# Editing a minibinder against a LigA domain protein

The surface this binder covers is mostly helical, a stretch of aromatic and aliphatic side chains with a few positively charged ones alongside. It belongs to an extradiol ring-cleavage dioxygenase LigAB LigA subunit domain-containing protein from unclassified Candidatus Omnitrophota.

Target sequence, possibly a single domain of the protein: MFQNLSDLFQLAQDENFKKFLSHPGVQTLMKDSEFQRAVREKNFIKLMANPEFADLLKDSEVRSALAGMQEKFKKNI

The binder has 92 residues and meets the target with three helices.

Starting design: NRKERNLIIRIIKASIRFLNAVRMMPGLSQELLDDIEFIKNSYNKLLKKTKSKPTHSKKEMIDILKLLFIIGIEVLILLFKIHQAMKAAANQ

Modelled complex:
Amino acid sequence: MFQNLSDLFQLAQDENFKKFLSHPGVQTLMKDSEFQRAVREKNFIKLMANPEFADLLKDSEVRSALAGMQEKFKKNI
Amino acid sequence: NRKERNLIIRIIKASIRFLNAVRMMPGLSQELLDDIEFIKNSYNKLLKKTKSKPTHSKKEMIDILKLLFIIGIEVLILLFKIHQAMKAAANQ
């Protein structure tokens, strides 16, 4: 449950969250203006056509980190 | 389909509560605050669309899930930007 700053600090200390944000592919993609624009514009086709995004979704470390974050988010629904 | 719709509504509401908490962090730049409001607006629009019917067609449900996925990615971009801003402040 994300109702205060304490919940945010616990998320910021989450090892899966840190692992995801520190991954070089994630770092590169999150800084990419074309990627940010596709997301802002809600352009699903352009997003899924991005080869760097597709490669990131196949990465075993990224997939593992996202699975762990998903499990934590599920507890807070 | 009704169970899936209801789960999506719960996810959207939890995401908006999360963003409201993030918005209260001290030291956020105006750019980051504007990003939070944009994403909240996107979630509110999707919430209204999802709640407009007790059930949705298969095509409608797919469209809702695509939007939920994309808005989720925008939240991840926001968290990345906030994380980078916090690291910069801690190094000063």

All structures and outcomes here come from computation, and no affinity has been measured. Each mutant is made from the baseline, the best design so far, and compared with it. Edits always refer to binder residues.

## I77→W

What happens when tryptophan replaces isoleucine 77 in helix 3?

Predicted binding is greatly reduced. Binder I77 nestles against target M30, F35, Q36 and V39, whereas the mutant cannot be placed on the target with confidence. The indole ring is probably too bulky for this space, and the starting design remains the baseline.

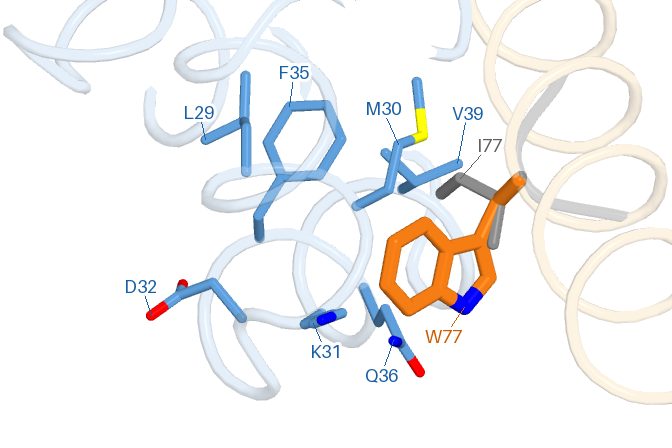
I77→W overlaid on the baseline pose near target M30, F35, Q36 and V39, with the old side chain gray, the new one orange and target residues blue. Only one of the repeated predictions is pictured each time, with dashes for its possible hydrogen bonds; only those that persist from model to model count as bonds in the text.

## M24→F, L67→M and K81→L

How does the binder fare with M24→F in helix 1 plus L67→M and K81→L in helix 3?

Together they sharply reduce predicted binding. In the baseline, L67 rests against target K42, while M24 and K81 graze target L5 and Q36, respectively. The mutant has no reliable bound structure, so the contacts cannot single out a cause. None of the edits is kept.

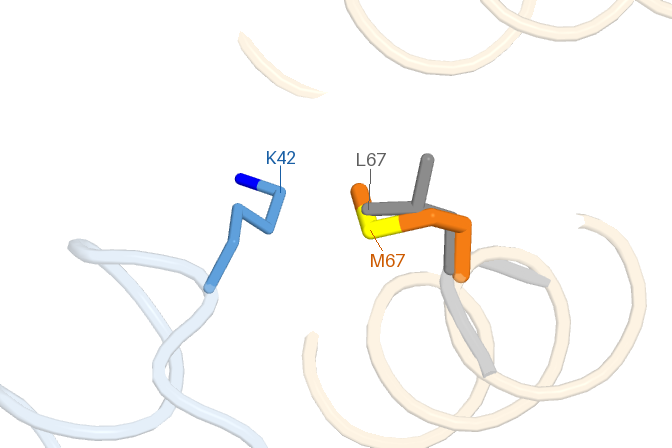
L67→M beside target K42.

## K81→F

What does phenylalanine do at position 81 on its own?

It leaves predicted binding much reduced, and K81 stays. The lysine only brushes target Q36, which hardly explains why the mutant lacks a dependable pose. Both mutants that make this position hydrophobic fare badly, so a charged or polar side chain may suit this edge of the interface.

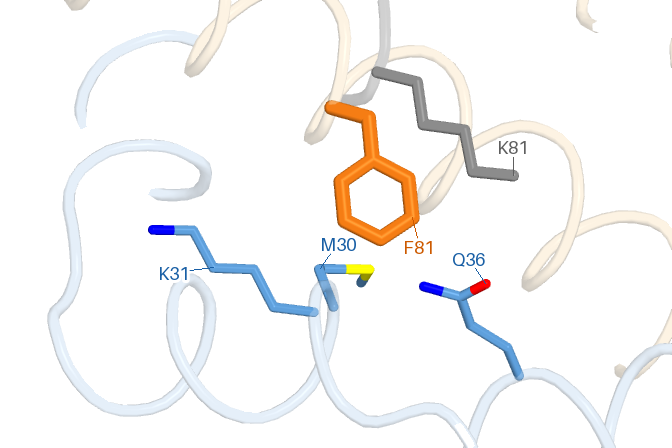
K81→F overlaid on the baseline pose near target M30, K31 and Q36.

## E74→Y

How does tyrosine compare with glutamate at position 74 of helix 3?

With tyrosine, predicted binding is strongly reduced, and the edit is dropped. Binder E74 lies against target V39 and R40 and forms salt bridges with R40 and K42. No convincing complex emerges for the mutant, plausibly because a neutral ring cannot supply that charge pairing.

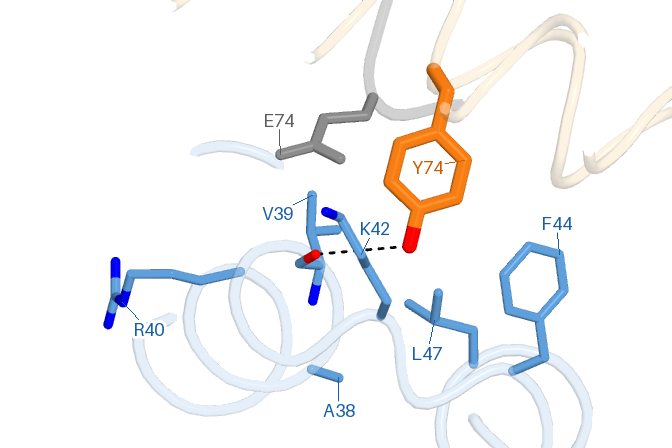
E74→Y among target V39, R40, K42 and F44.

## E74→H

And what follows from histidine at the same position?

Predicted binding is again greatly reduced, with the binder's placement uncertain. Histidine is smaller than tyrosine but also lacks a negative charge. The two results suggest that target R40 and K42 favor an acidic neighbor, and binder E74 is retained.

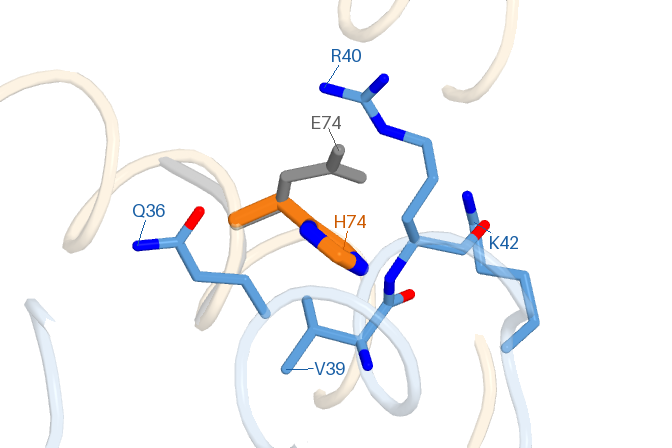
E74→H overlaid on the baseline pose near target V39, R40 and K42.

## A14→N

What is the effect of asparagine in place of alanine 14 in helix 1?

This edit reduces predicted binding and is not kept. Binder A14 lightly touches target F73, N76 and I77, while N14 presses against target I77 alone. A polar amide may pay a price for shedding water beside a hydrophobic side chain that offers no hydrogen bond in return.

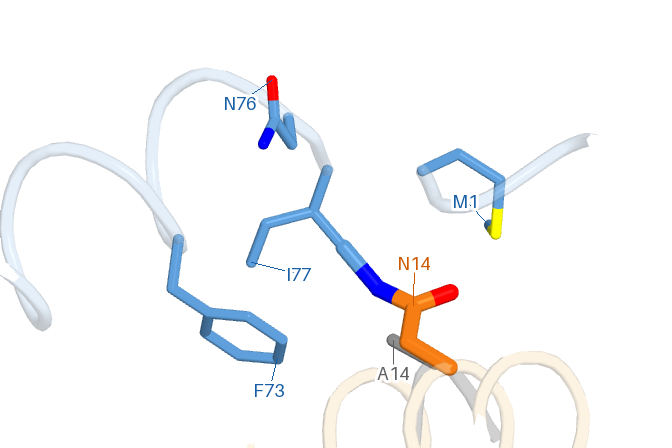
A14→N near target F73, N76 and I77.

## I11→M, K66→V and F80→I

What comes of combining I11→M in helix 1 with K66→V and F80→I in helix 3?

Predicted binding is heavily reduced, so the baseline stands. Before the edits, I11 skims target F73 and I77, K66 leans on target F44, and F80 spans target L21, Q27, M30 and K31. Afterward there is no trustworthy pose. Losing the broad ring of F80 is a plausible cause, though it is not tested alone.

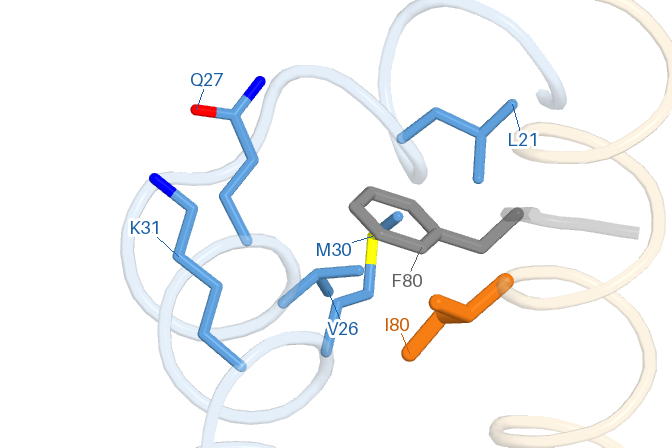
F80→I among target L21, Q27, M30 and K31.

## R10→W, L76→V and H83→K

Where do R10→W in helix 1 and L76→V and H83→K in helix 3 leave the design?

They leave it with far lower predicted binding, and all are discarded. Binder R10 contacts target I77, L76 meets target F20, and H83 meets target L21, but the mutant's position is unresolved. Valine may fall short of F20, or lysine may suit a leucine neighbor poorly; the effects cannot be separated.

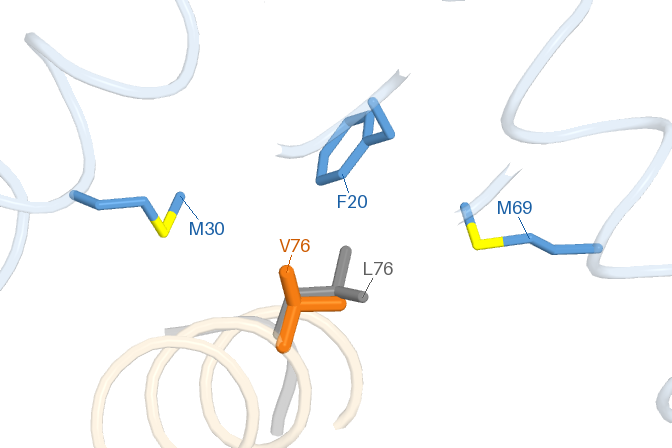
L76→V near target F20, M30 and M69.

## A14→V, Y38 in place of F38, and H83→F

What results from one edit in each helix, A14→V, F38→Y and H83→F?

Predicted binding is improved, and this mutant becomes the baseline with all three edits. V14 makes only light contact with target N76 and I77, much as alanine does. Y38 keeps a ring against target R40 and adds a hydrogen bond to its backbone. Where H83 meets only target L21, F83 also reaches A12 and F17. The new hydrogen bond and the wider hydrophobic contact could both help, but no single edit can be credited.

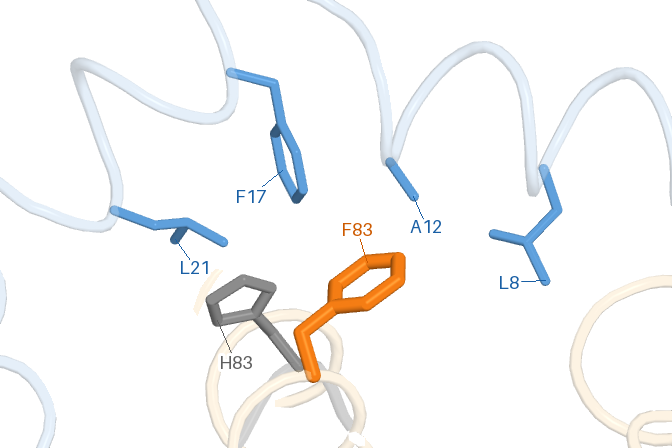
H83→F among target L8, A12, F17 and L21.

## K3→A

How does the design respond to alanine in place of lysine 3, early in helix 1?

Its predicted binding is reduced, and K3 stays. Neither side chain has a lasting contact with the target, so the contacts do not explain the result.

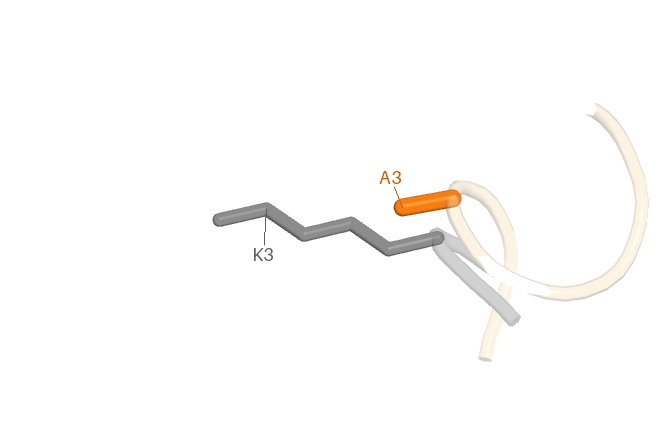
K3→A, with no target residue close enough to draw.

## R10→Y, E74→Y and I77→F

What happens when R10→Y, E74→Y and I77→F bring in aromatic rings together?

The combination severely reduces predicted binding and is set aside. In the baseline, R10 touches target I77, E74 pairs with target R40 and K42, and the binder's own I77 sits among target M30, F35, Q36 and V39. The mutant yields no credible complex. E74→Y alone is very damaging in the starting design, so it may be enough to account for this.

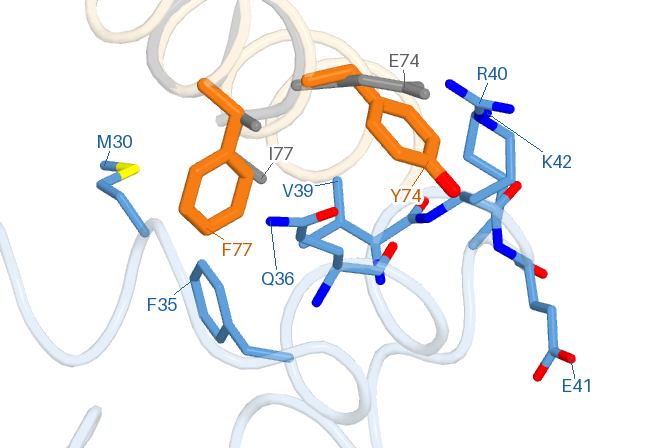
I77→F and E74→Y overlaid on the baseline pose near target M30, F35, V39, R40 and K42.

## L67→R

What does arginine do in place of leucine 67 in helix 3?

Predicted binding is greatly reduced, and leucine is kept. L67 lies against target K42, but R67 scarcely reaches it, and binder E74 also loses its packing against target R40. Repulsion between the new arginine and this positive patch is a likely reason.

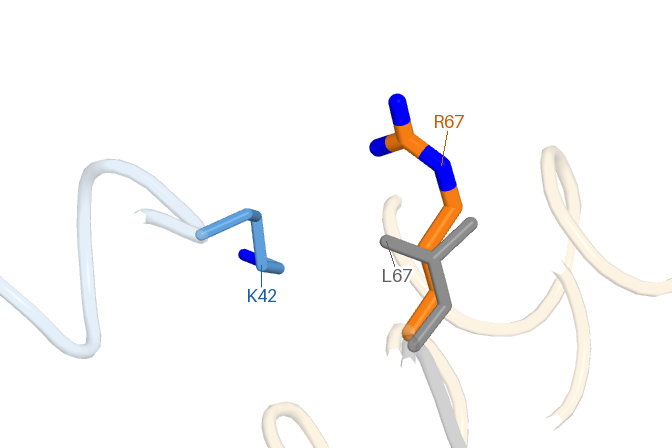
L67→R beside target K42.

## D63→E

What follows when aspartate 63 in helix 3 is lengthened to glutamate?

Predicted binding is essentially unchanged. The charge is preserved and neither residue consistently touches the target, which fits a neutral result. The baseline keeps D63.

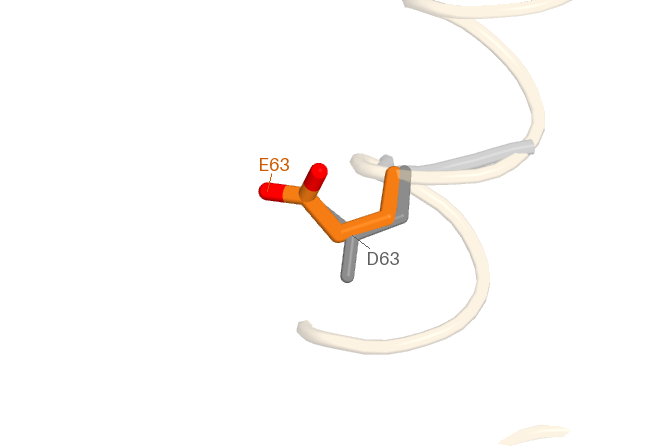
D63→E, with no target residue near enough to show.

## R17→A

How does trimming arginine 17 in helix 1 to alanine play out?

It leaves predicted binding about the same, and the edit is not carried forward. Binder R17 rests on target M1, whereas A17 only grazes M1 and F2. This contact at the tip of the target chain appears to contribute little.

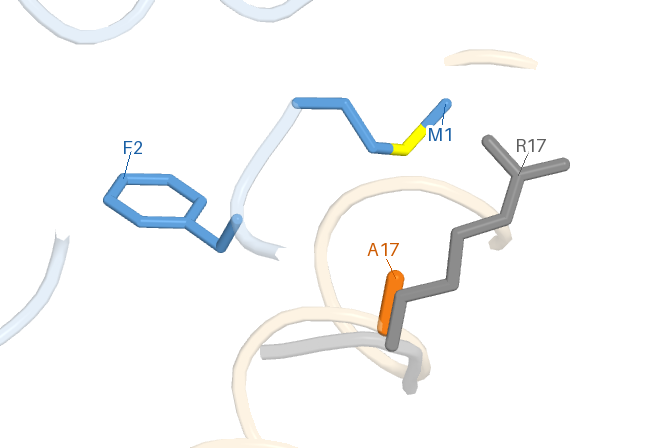
R17→A near target M1 and F2.

## A21→S

What is the effect of serine in place of alanine 21 in helix 1?

Serine improves predicted binding and joins the baseline. Binder A21 brushes target F2, N4 and L5, while S21 settles against N4, a polar loop residue that may suit its hydroxyl. Packing around target L8 shifts too, as binder F83 gains it and F18, V22 and M25 lose it. The benefit could therefore come partly from a small repositioning.

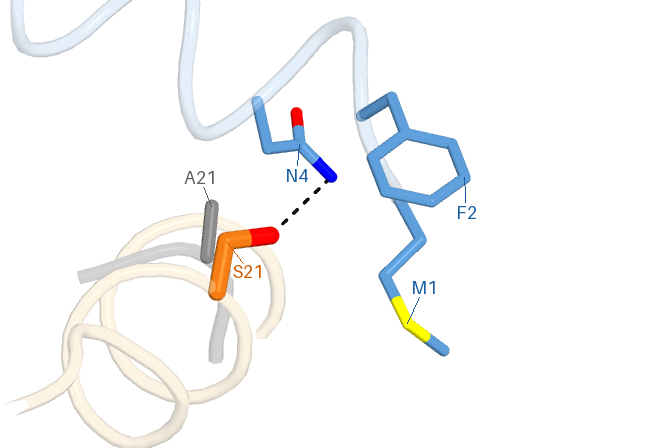
A21→S near target M1, F2 and N4.

## Y38→D, F69→Q and I73→V

How does the binder fare with Y38→D in helix 2 and F69→Q and I73→V in helix 3?

Predicted binding is sharply reduced, and the baseline holds. There, Y38 packs against target R40 and bonds to its backbone, F69 meets target F44 and F53, and I73 meets target F35, V39 and F53. The mutant cannot be reliably positioned. Each edit removes nonpolar surface, so lost packing is a reasonable inference, though each one's share is unknown.

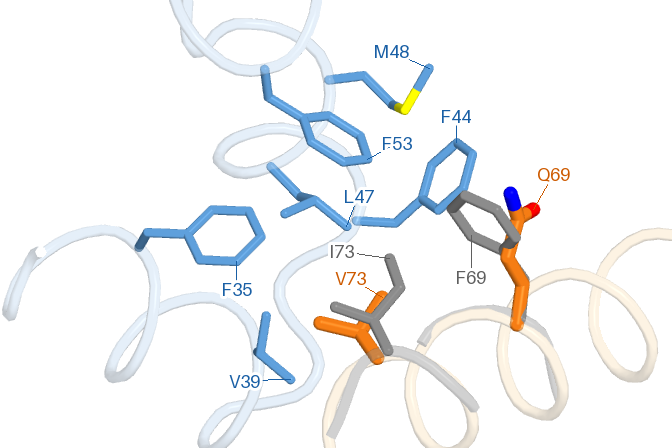
I73→V and F69→Q overlaid on the baseline pose near target F35, V39, F44 and F53.

## Y38→F, I73→L and F83→N

What do Y38→F, I73→L and F83→N do together?

They greatly reduce predicted binding, and none is adopted. F38 still lies on target R40 but loses the backbone hydrogen bond. L73 keeps target V39 and F53 while trading F35 for L47. N83 touches target L21 instead of the L8, A12 and F17 that F83 covers.

Elsewhere, binder M25 regains target L8, but F69 parts from target F44 and E74 loses its salt bridge to target K42. Several losses probably add up.

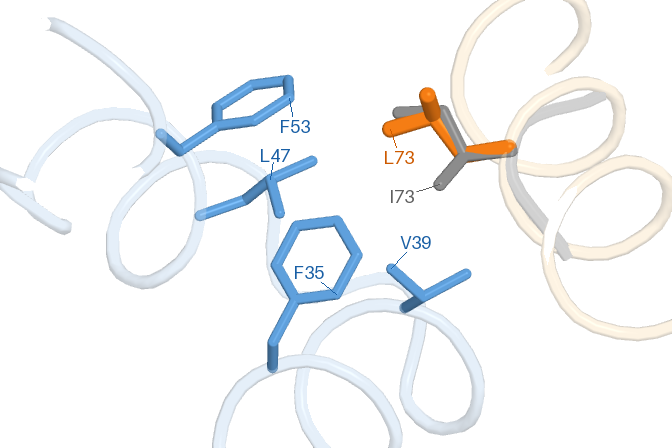
I73→L among target F35, V39, L47 and F53.

## L76→P

What happens with proline in place of leucine 76?

Predicted binding is much reduced, so L76 remains. The leucine sits against target F20, and the mutant has no well-defined bound arrangement. Proline lacks the backbone amide hydrogen that a helix relies on, so it probably distorts helix 3 as well as removing that contact.

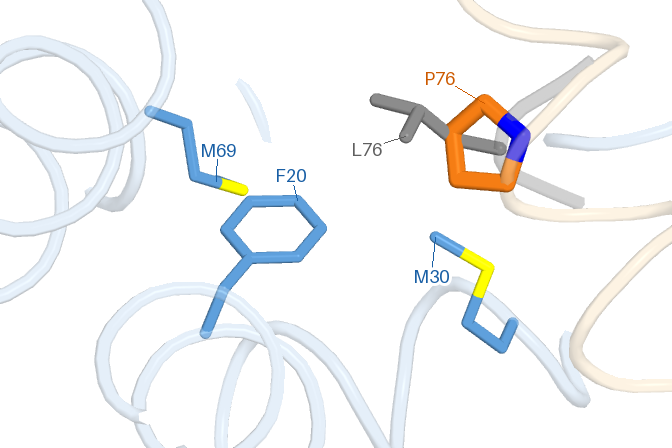
L76→P near target F20, M30 and M69.

## K45→D

What comes of reversing a charge in helix 2 with K45→D?

Predicted binding is improved, and D45 enters the baseline. Neither residue holds a steady contact with the target, and binder E74 even loses its salt bridge to target K42, so the contacts do not explain the gain. A more favorable long-range interaction with the target's positive patch is one possibility.

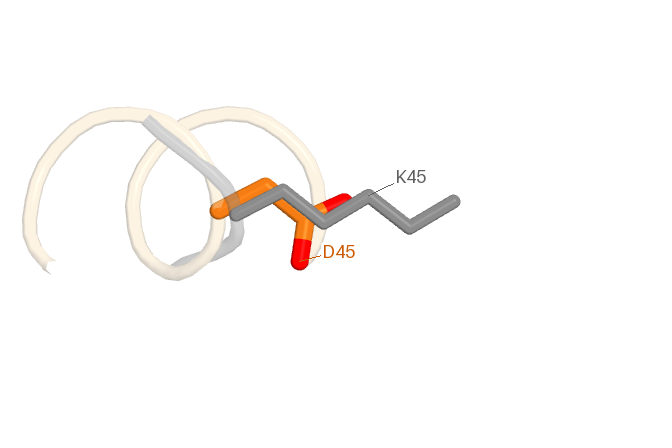
K45→D, with no target residue close enough to appear.

## The resulting design

The best design overall carries A14→V, A21→S, F38→Y, K45→D and H83→F, and its predicted binding is greatly improved over the start.

Final sequence: NRKERNLIIRIIKVSIRFLNSVRMMPGLSQELLDDIEYIKNSYNDLLKKTKSKPTHSKKEMIDILKLLFIIGIEVLILLFKIFQAMKAAANQ

In its confidently modelled interface, binder S21 forms a hydrogen bond to the backbone of target N4. Binder I11 and V14 lie against target F73 and I77, and binder F18 and M25 again touch target L8.

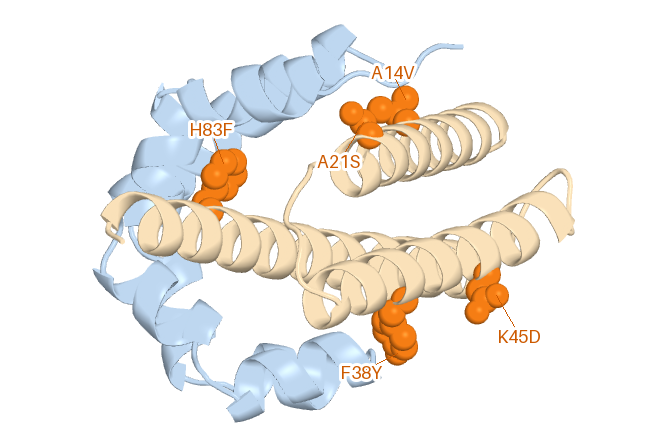
The whole final complex, with the target pale blue, the binder pale orange and the side chains that differ from the start as orange spheres.

## What this target wants from a binder

The predictions favor an unbroken helix 3 with a broad hydrophobic face. Binder F69, I70, I73 and I77 cover the region around target F35, V39, F44 and F53, while L76, L79, F80 and F83 continue toward target F17, F20 and L21. Isoleucine is preferred to a large ring at binder position 77. The phenylalanines at 69, 80 and 83 look worth keeping, although that evidence comes from combined edits.

Around target R40 and K42, the predictions favor glutamate at binder position 74 and leucine at 67. Binder D35 and E74 both pair with R40 in the final model, whereas the salt bridge to K42 appears dispensable. Tyrosine at 38 offers both packing and a hydrogen bond, though its benefit is never isolated. On helix 1, the favored side chains are small, with serine at 21 and a nonpolar residue at 14. Away from direct contact, lysine at 3 and aspartate at 45 are preferred for uncertain reasons.

The predictions argue against removing the acid at binder position 74, placing arginine at 67 or asparagine at 14, making position 81 hydrophobic, and putting proline within helix 3. They also disfavor combined edits that shrink that helix's hydrophobic face or make it polar.